The target is a blue (type 1) copper domain-containing protein from Sphingomonadales, possibly a single domain of it: MADAQVVEVELSNFDFTPSTIRLDADKAYALHIVNTASGGHDFTAPEFFAASRVAPEDVASVRDGQVELGGGQTATIHLVPSAGTFSLICTHTGHALLGMKGTIVVS

The starting nanobody (VHH) is: QVQLVESGGGLVQAGGSLRLSCAASGITVSDTLTAWYRQDPGKQRALVARISILGFTYYDDSVKGRFTISRDNAKNTVHLQMNSLKPEDTAVYYCNAKIIETGRDYWGQGTQVTVSS

Predicted starting complex, target first:
Amino acid sequence: MADAQVVEVELSNFDFTPSTIRLDADKAYALHIVNTASGGHDFTAPEFFAASRVAPEDVASVRDGQVELGGGQTATIHLVPSAGTFSLICTHTGHALLGMKGTIVVS
Amino acid sequence: QVQLVESGGGLVQAGGSLRLSCAASGITVSDTLTAWYRQDPGKQRALVARISILGFTYYDDSVKGRFTISRDNAKNTVHLQMNSLKPEDTAVYYCNAKIIETGRDYWGQGTQVTVSS
């Protein structure tokens, strides 16, 4: 995992940036998630995480397919994803309706 | 060998400005999560500002609009522009760089900022 490619995603009010995350299947990644807002956001993609091999040290950070971050927090999840197209949302009340949605494309 | 060397601290009157610099060697700052922390006597270091590898910035609410973090990739240097300084900003300021892939942190030795009323 030390040689994993870094992919960074910003959580903001009310976006994922980038909103489409493109990964290669069966390649090791360090998924670096940064919350630049002062309020809480989450990175929720249960099907993506279930289809990925998540490093044992990071499993506790992904609860029910979700990474929760308070204002200004970051997380890094080391994983190897499987091919597929997966939904990404923030589950905080109203955030997805405001546009906080994305897609993870693994090919 | 990794080194982070802070400079630009000092004594300034309230309302004034300082520019802190953090020169890095042994790592490339554009590949790291880089931050400025402050430490008050007897307290833990507190995050002031952070810049991510893609340039996303975060600021503590107490400094928003007054402080700006930036990165000069050509000089391998991170800066903190501190404007409209207040006596409450008095602290030792530390540069921090984290390697994303491994989570390993590096710290500078700190630079004193003192804001007189």
């Amino acid at each position: 995992m030390a040689d994993a490619q870094v992919v960074e995603v910003e959580l903001s009010n009310f976006d994922f940036t980038p909103s489409t995350i493109r990964l290669d299947a069966d390649k090791a990644y360090a998924l670096h998630i940064v919350n630049t807002a002062s309020g809480g956001h989450d990175f929720t993609a249960p099907e993506f995480f279930a289809a990925s091999r998540v490093a044992p040290e990071d499993v506790a950070s992904v609860r029910d397919g979700q990474v929760e971050l308070g204002g200004g927090q970051t997380a890094t999840i080391h994983l190897v994803p499987s091919a597929g197209t997966f939904s990404l949302i923030c589950t905080h009340t109203g955030h997805a309706l405001l546009g906080m949605k994305g897609t993870i494309v693994v090919s | 060998q990794v080194q982070l060397v802070e400079s630009g601290g000092g004594l300034v009157q309230a309302g004034g400005s300082l520019r802190l610099s953090c020169a890095a060697s042994g790592i490339t700052v554009s590949d790291t999560l880089t931050a400025w922390y402050r430490q008050d006597p007897g307290k833990q270091r507190a995050l002031v500002a952070r810049i991510s590898i893609l340039g996303f910035t975060y600021y503590d609410d107490s400094v928003k609009g007054r402080f700006t973090i930036s990165r000069d990739n050509a000089k391998n240097t991170v800066h903190l522009q501190m404007n409209s300084l207040k006596p409450e900003d008095t602290a030792v300021y530390y540069c921090n760089a984290k390697i994303i892939e491994t989570g390993r942190d590096y710290w500078g030795q700190g630079t004193q900022v003192t804001v007189s009323s």

The site is mostly a face of beta strands, including target V6, E8, E10, H32, V34, G72 and H78, with loop residues such as T36 at its edge. The starting binder meets it through CDR2 and CDR3. Numbering is sequential along each chain and follows no antibody scheme. All structures and binding effects here come from computation, not from measurement.

## Mutant 1: position 102

Changing T to I at position 102 gives a large predicted loss. This CDR3 threonine has no stable contact with the target, yet the mutant cannot be placed reliably. The contacts don't explain why, though an effect on loop shape is possible.

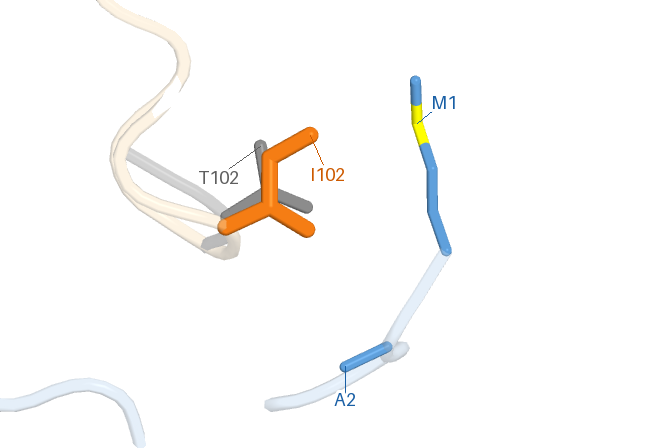
T to I at position 102 near target M1 and A2, with the old side chain gray, the new one orange and target residues blue. Throughout, dashed lines are the polar contacts of just the one model drawn; the text goes by what most predictions agree on, which may be fewer bonds.

## Mutant 2: positions 57 and 103

T to I at position 57, together with G to E at position 103, comes out ahead of the starting design in the prediction. In CDR2, residue 57 only grazes target T36 before and after. In CDR3, where glycine had no lasting contact, E103 rests against target T76, although it also approaches the like charge of target D58. The added packing may help, but neither mutation is tested alone. Both are carried forward.

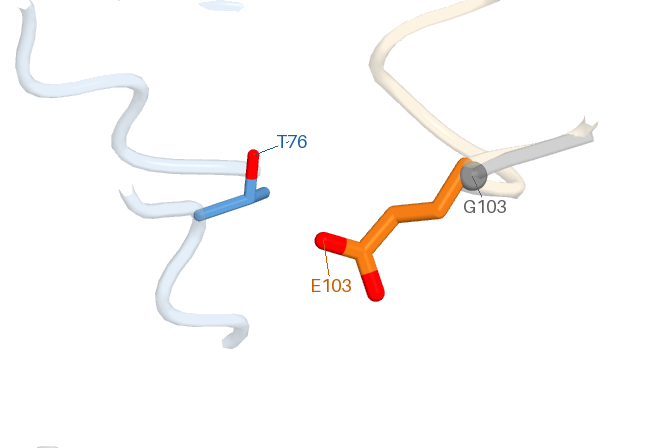
G to E at position 103, shown with target T76.

## Mutant 3: position 56

F to Y at position 56 is predicted to impair binding relative to the best design so far. The CDR2 phenylalanine lies across target E8, E10, T17 and V34, and tyrosine keeps these contacts except for V34. Accommodating the hydroxyl may shift the ring away from that nonpolar side chain. F56 stays.

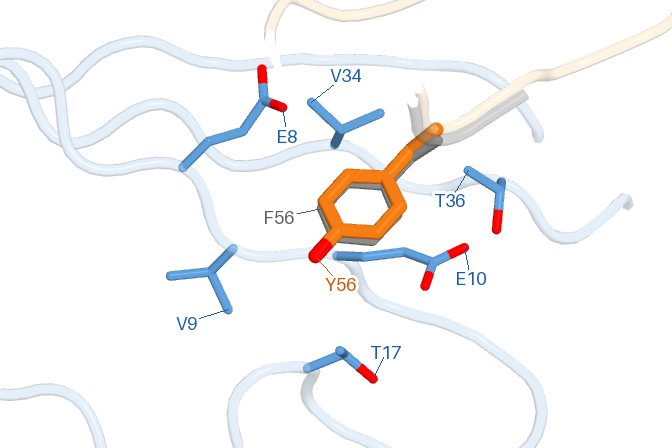
F to Y at position 56, among target E8, E10, T17 and V34.

## Mutant 4: position 101

The charge reversal E to R at position 101 is computed to be unfavorable. Binder E101, in CDR3, leans on target V6 and hydrogen bonds through its backbone to target H78. Arginine keeps that bond but leaves V6 for target A2 and D3, bonding to the backbone of A2. Meanwhile, binder E103 gains a hydrogen bond to target T76 and is no longer close to target D58. These apparent gains may be poor compensation for V6, since a chain terminus is often mobile.

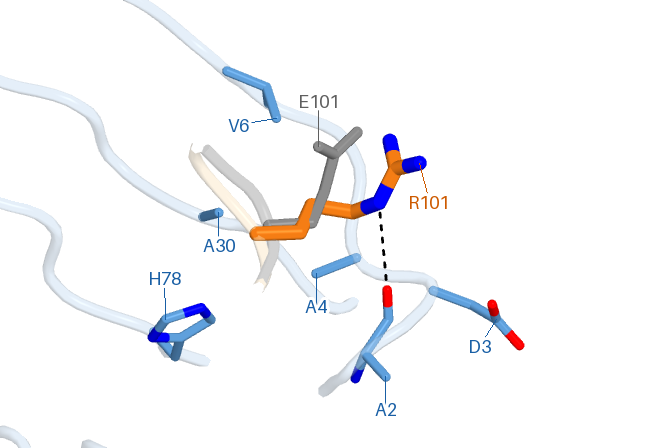
E to R at position 101, with target A2, D3, V6 and H78.

## Mutant 5: position 58

With Y to F at position 58, the modelled interface deteriorates. This CDR2 tyrosine covers target T36, G71 and G72, while phenylalanine reaches only T36 and G72. The two differ by just a hydroxyl, so its extra reach or polarity probably suits the exposed backbone around the glycines.

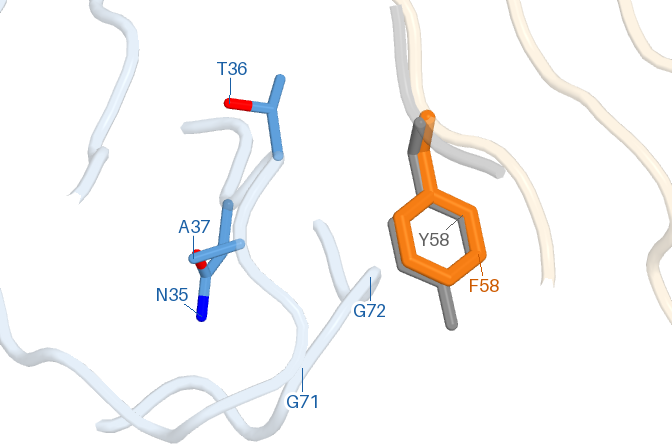
Y to F at position 58, beside target T36, G71 and G72.

## Mutant 6: position 101

E to M at position 101 comes out far behind in the prediction. Methionine still touches target V6 and adds A4, but the backbone hydrogen bond to target H78 disappears. Binder L33 also loses contact with target H32, and E103 no longer sits near target D58. Changes this widespread suggest that the binder shifts, at a cost that extra nonpolar contact does not repay.

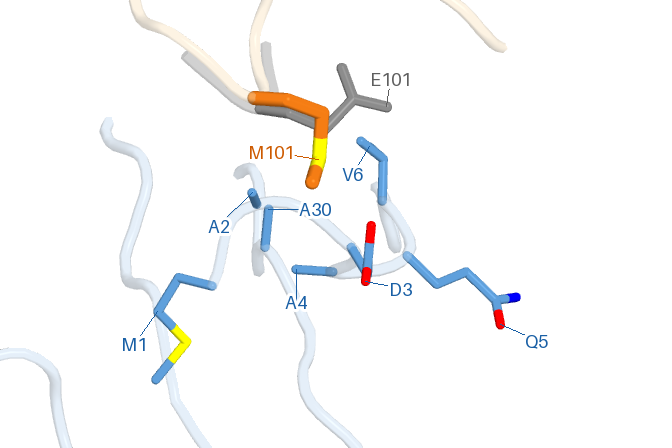
E to M at position 101, with target residues M1 through V6 and A30.

## Mutant 7: position 57

A predicted loss follows from I to E at position 57. Either side chain only brushes target T36, so the contacts offer no explanation. One possibility is that a beta-branched residue supports the local binder strand better than glutamate does.

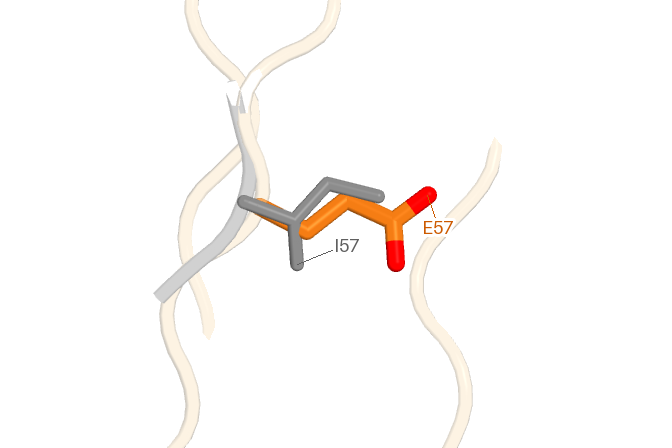
I to E at position 57, with no target residue near enough to be drawn.

## Mutant 8: positions 100 and 101

Combining I to T at position 100 with E to T at position 101 is computed to be strongly unfavorable. In the best design so far, I100 sits against target V6 and H32, while E101 engages target V6 and H78. The double mutant has no dependable binding orientation. Two small polar side chains may cover this patch poorly, but the blame cannot be divided between them.

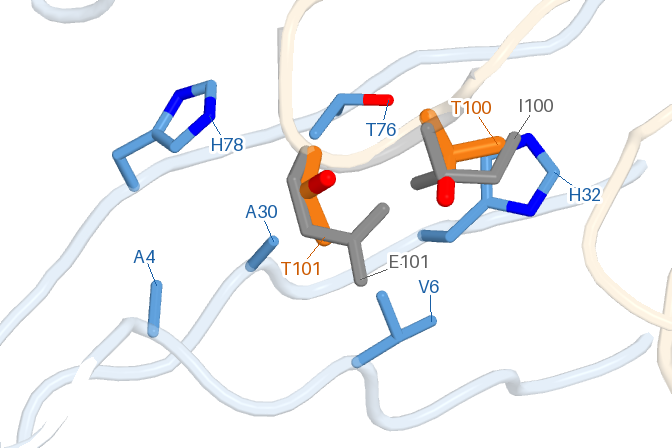
I to T at position 100 and E to T at position 101, laid onto the earlier design's pose near target V6, H32 and H78.

## Mutant 9: position 53

I to K at position 53 is predicted to impair binding severely. This CDR2 isoleucine hydrogen bonds to target E8 through its backbone, and with lysine no convincing complex emerges. A positive charge near a glutamate looks attractive, but the existing bond depends on main-chain position, which the isoleucine side chain may help to set.

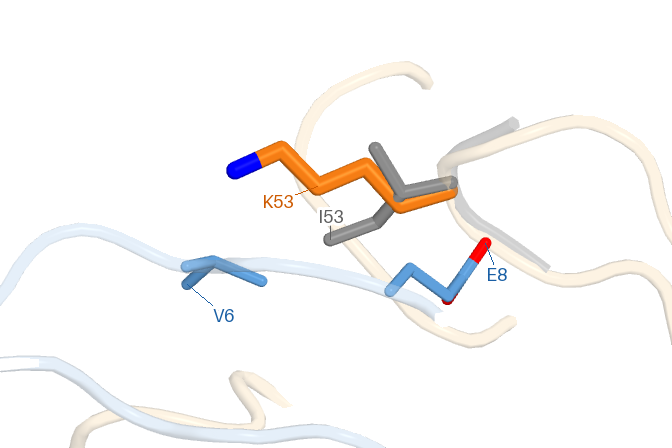
I to K at position 53, overlaid on the earlier design's pose with target V6 and E8.

## Mutant 10: position 33

The modelled interface improves with L to E at position 33. The CDR1 leucine lies against target H32, and glutamate preserves that contact while adding a hydrogen bond to the same residue. A carboxylate is a good acceptor for a histidine ring NH, and the bond seems to outweigh the nearby like charge of target E8. E33 joins the best design so far.

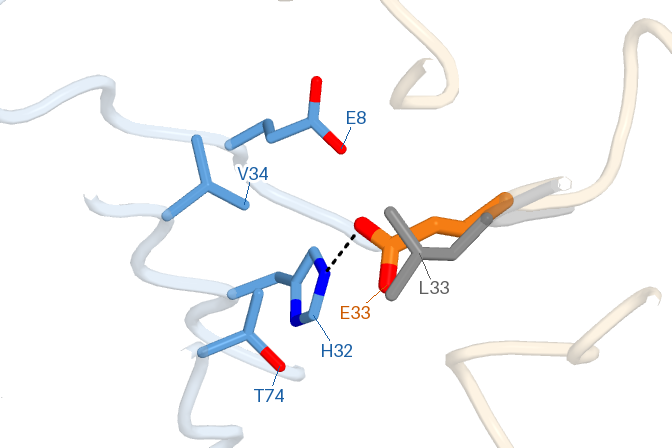
L to E at position 33, with target E8, H32, V34 and T74.

## Mutant 11: position 54

L to A at position 54 brings a predicted gain. Like leucine, alanine at this CDR2 position touches target E8 and bonds to it through the backbone. Elsewhere, binder Y58 loses contact with target G71. No new contact explains the result, though leucine's greasy bulk may be unhelpful beside a charged residue. A54 is carried forward.

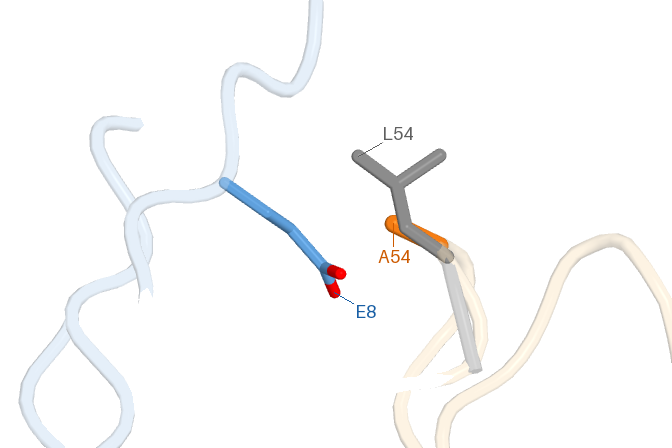
L to A at position 54, next to target E8.

## Mutant 12: positions 50 and 57

R to I at position 50, paired with I to L at position 57, comes out far behind in the prediction. Binder R50, in CDR2, hydrogen bonds to the backbone of target G72 and lies along T74. Isoleucine cannot make that bond and hardly reaches either residue, while residue 57 remains marginal at target T36.

Binder E33 also stops packing against target H32, and E103 again nears target D58. New contacts from binder Y58 to target G71 and from binder I100 to target T76 do not compensate. Losing arginine is the likelier cause, although this mutant does not isolate it.

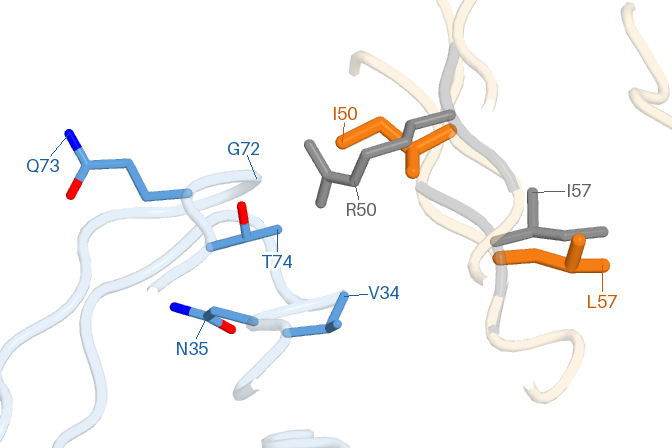
R to I at position 50 and I to L at position 57, with target V34, G72 and T74.

## Mutant 13: position 33

For E to N at position 33, the predicted loss is large. Glutamate both touches and hydrogen bonds to target H32, whereas the asparagine mutant has no reliable placement. Being shorter than glutamate and more polar than the original leucine, asparagine may supply neither the bond nor the packing.

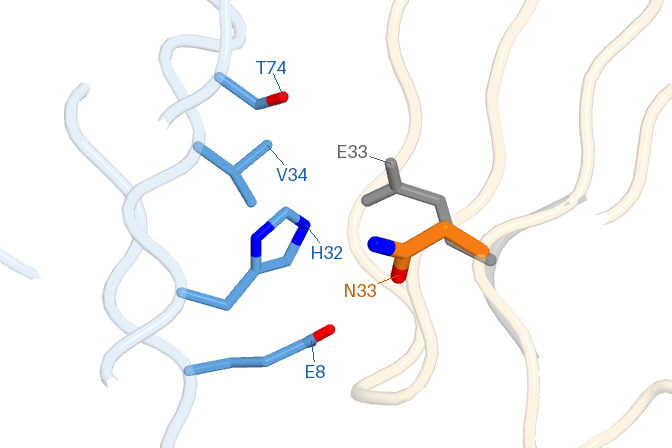
E to N at position 33, superimposed on the earlier design's pose near target E8 and H32.

## Mutant 14: position 50

R to K at position 50 is computed to be unfavorable. Lysine retains the positive charge and the bond to the backbone of target G72, but gives up contact with T74, while binder Y58 regains target G71. This suggests that arginine's length and flat guanidinium group matter beyond its charge.

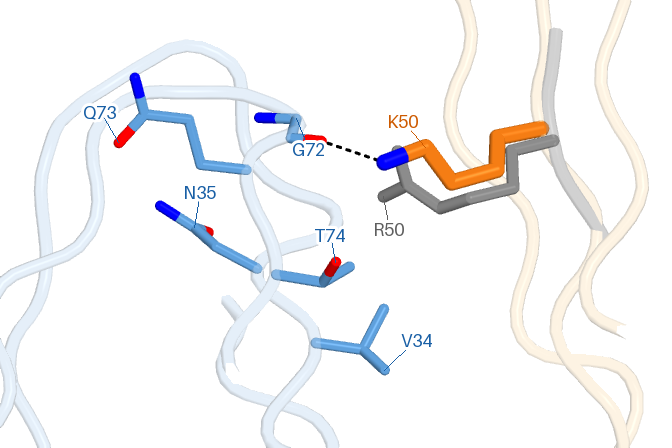
R to K at position 50, beside target G72, Q73 and T74.

## Mutant 15: position 58

Y to V at position 58 is predicted to impair binding. Both residues touch target T36 and G72, so a change of partners is not the reason. Valine presumably covers them less fully and, like phenylalanine, it lacks the hydroxyl.

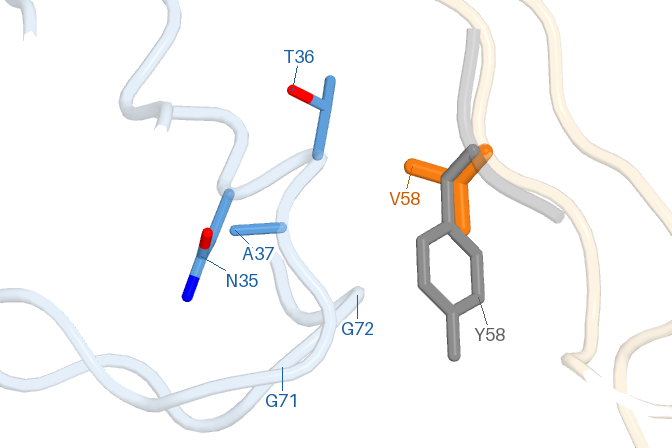
Y to V at position 58, with target T36, G71 and G72.

## Mutant 16: positions 33 and 53

With E to T at position 33 and I to N at position 53, the modelled interface deteriorates sharply. Beforehand, binder E33 bonds to target H32 and the I53 backbone bonds to target E8. Afterwards, the complex is too uncertain to assign contacts. Both positions are sensitive to other single mutations, so either could be responsible.

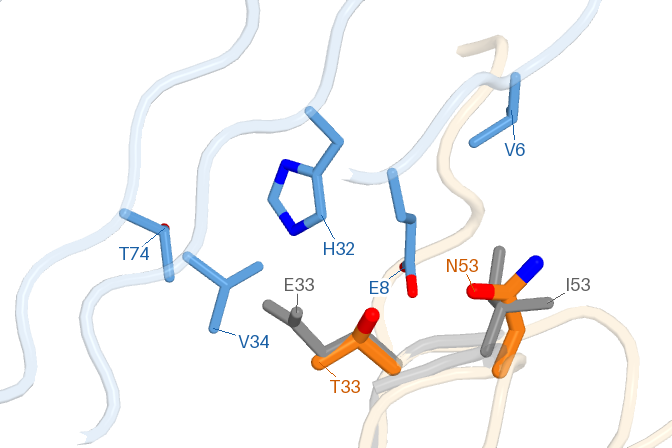
E to T at position 33 and I to N at position 53, laid onto the earlier design's pose with target V6, E8 and H32.

## What the predictions favor

The best design overall is mutant 11: QVQLVESGGGLVQAGGSLRLSCAASGITVSDTETAWYRQDPGKQRALVARISIAGFIYYDDSVKGRFTISRDNAKNTVHLQMNSLKPEDTAVYYCNAKIIETERDYWGQGTQVTVSS

It comes out far ahead of the start in the prediction and has a confidently modelled interface. It carries L to E at position 33, L to A at position 54, T to I at position 57 and G to E at position 103. In this complex, binder E103 hydrogen bonds to target T76, and binder framework residue D61 to target S38. Binder F56 still covers target E8, E10 and T17, though no longer V34.

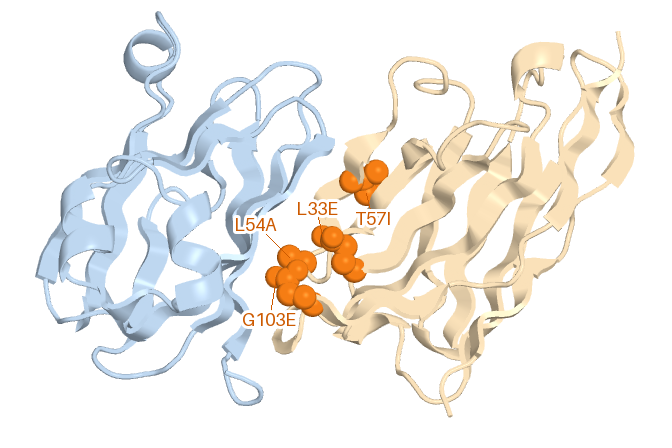
The whole final complex, with the target pale blue, the binder pale orange and side chains that differ from the start as orange spheres.

The predictions favor a binder whose CDR2 holds target E8 with hydrogen bonds from S52 and the backbones of residues 53 and 54, with isoleucine at 53 and a small side chain at 54. Around these, they prefer phenylalanine at 56, tyrosine at 58 over target T36 and G72, and arginine at 50 to span target G72 and T74. In CDR1, glutamate at 33 is the best partner tried for target H32. In CDR3, they favor keeping I100 and E101 against target V6, along with the backbone bond to target H78. Binder I57 and E103 are supported as a pair.

They argue against trimming the side chains that cover the strands, adding positive charge at 53 or 101, and assuming that conservative swaps at 50, 56 or 58 are harmless. Even positions with little or no target contact call for care, since glutamate at 57 and especially isoleucine at 102 are predicted to impair binding.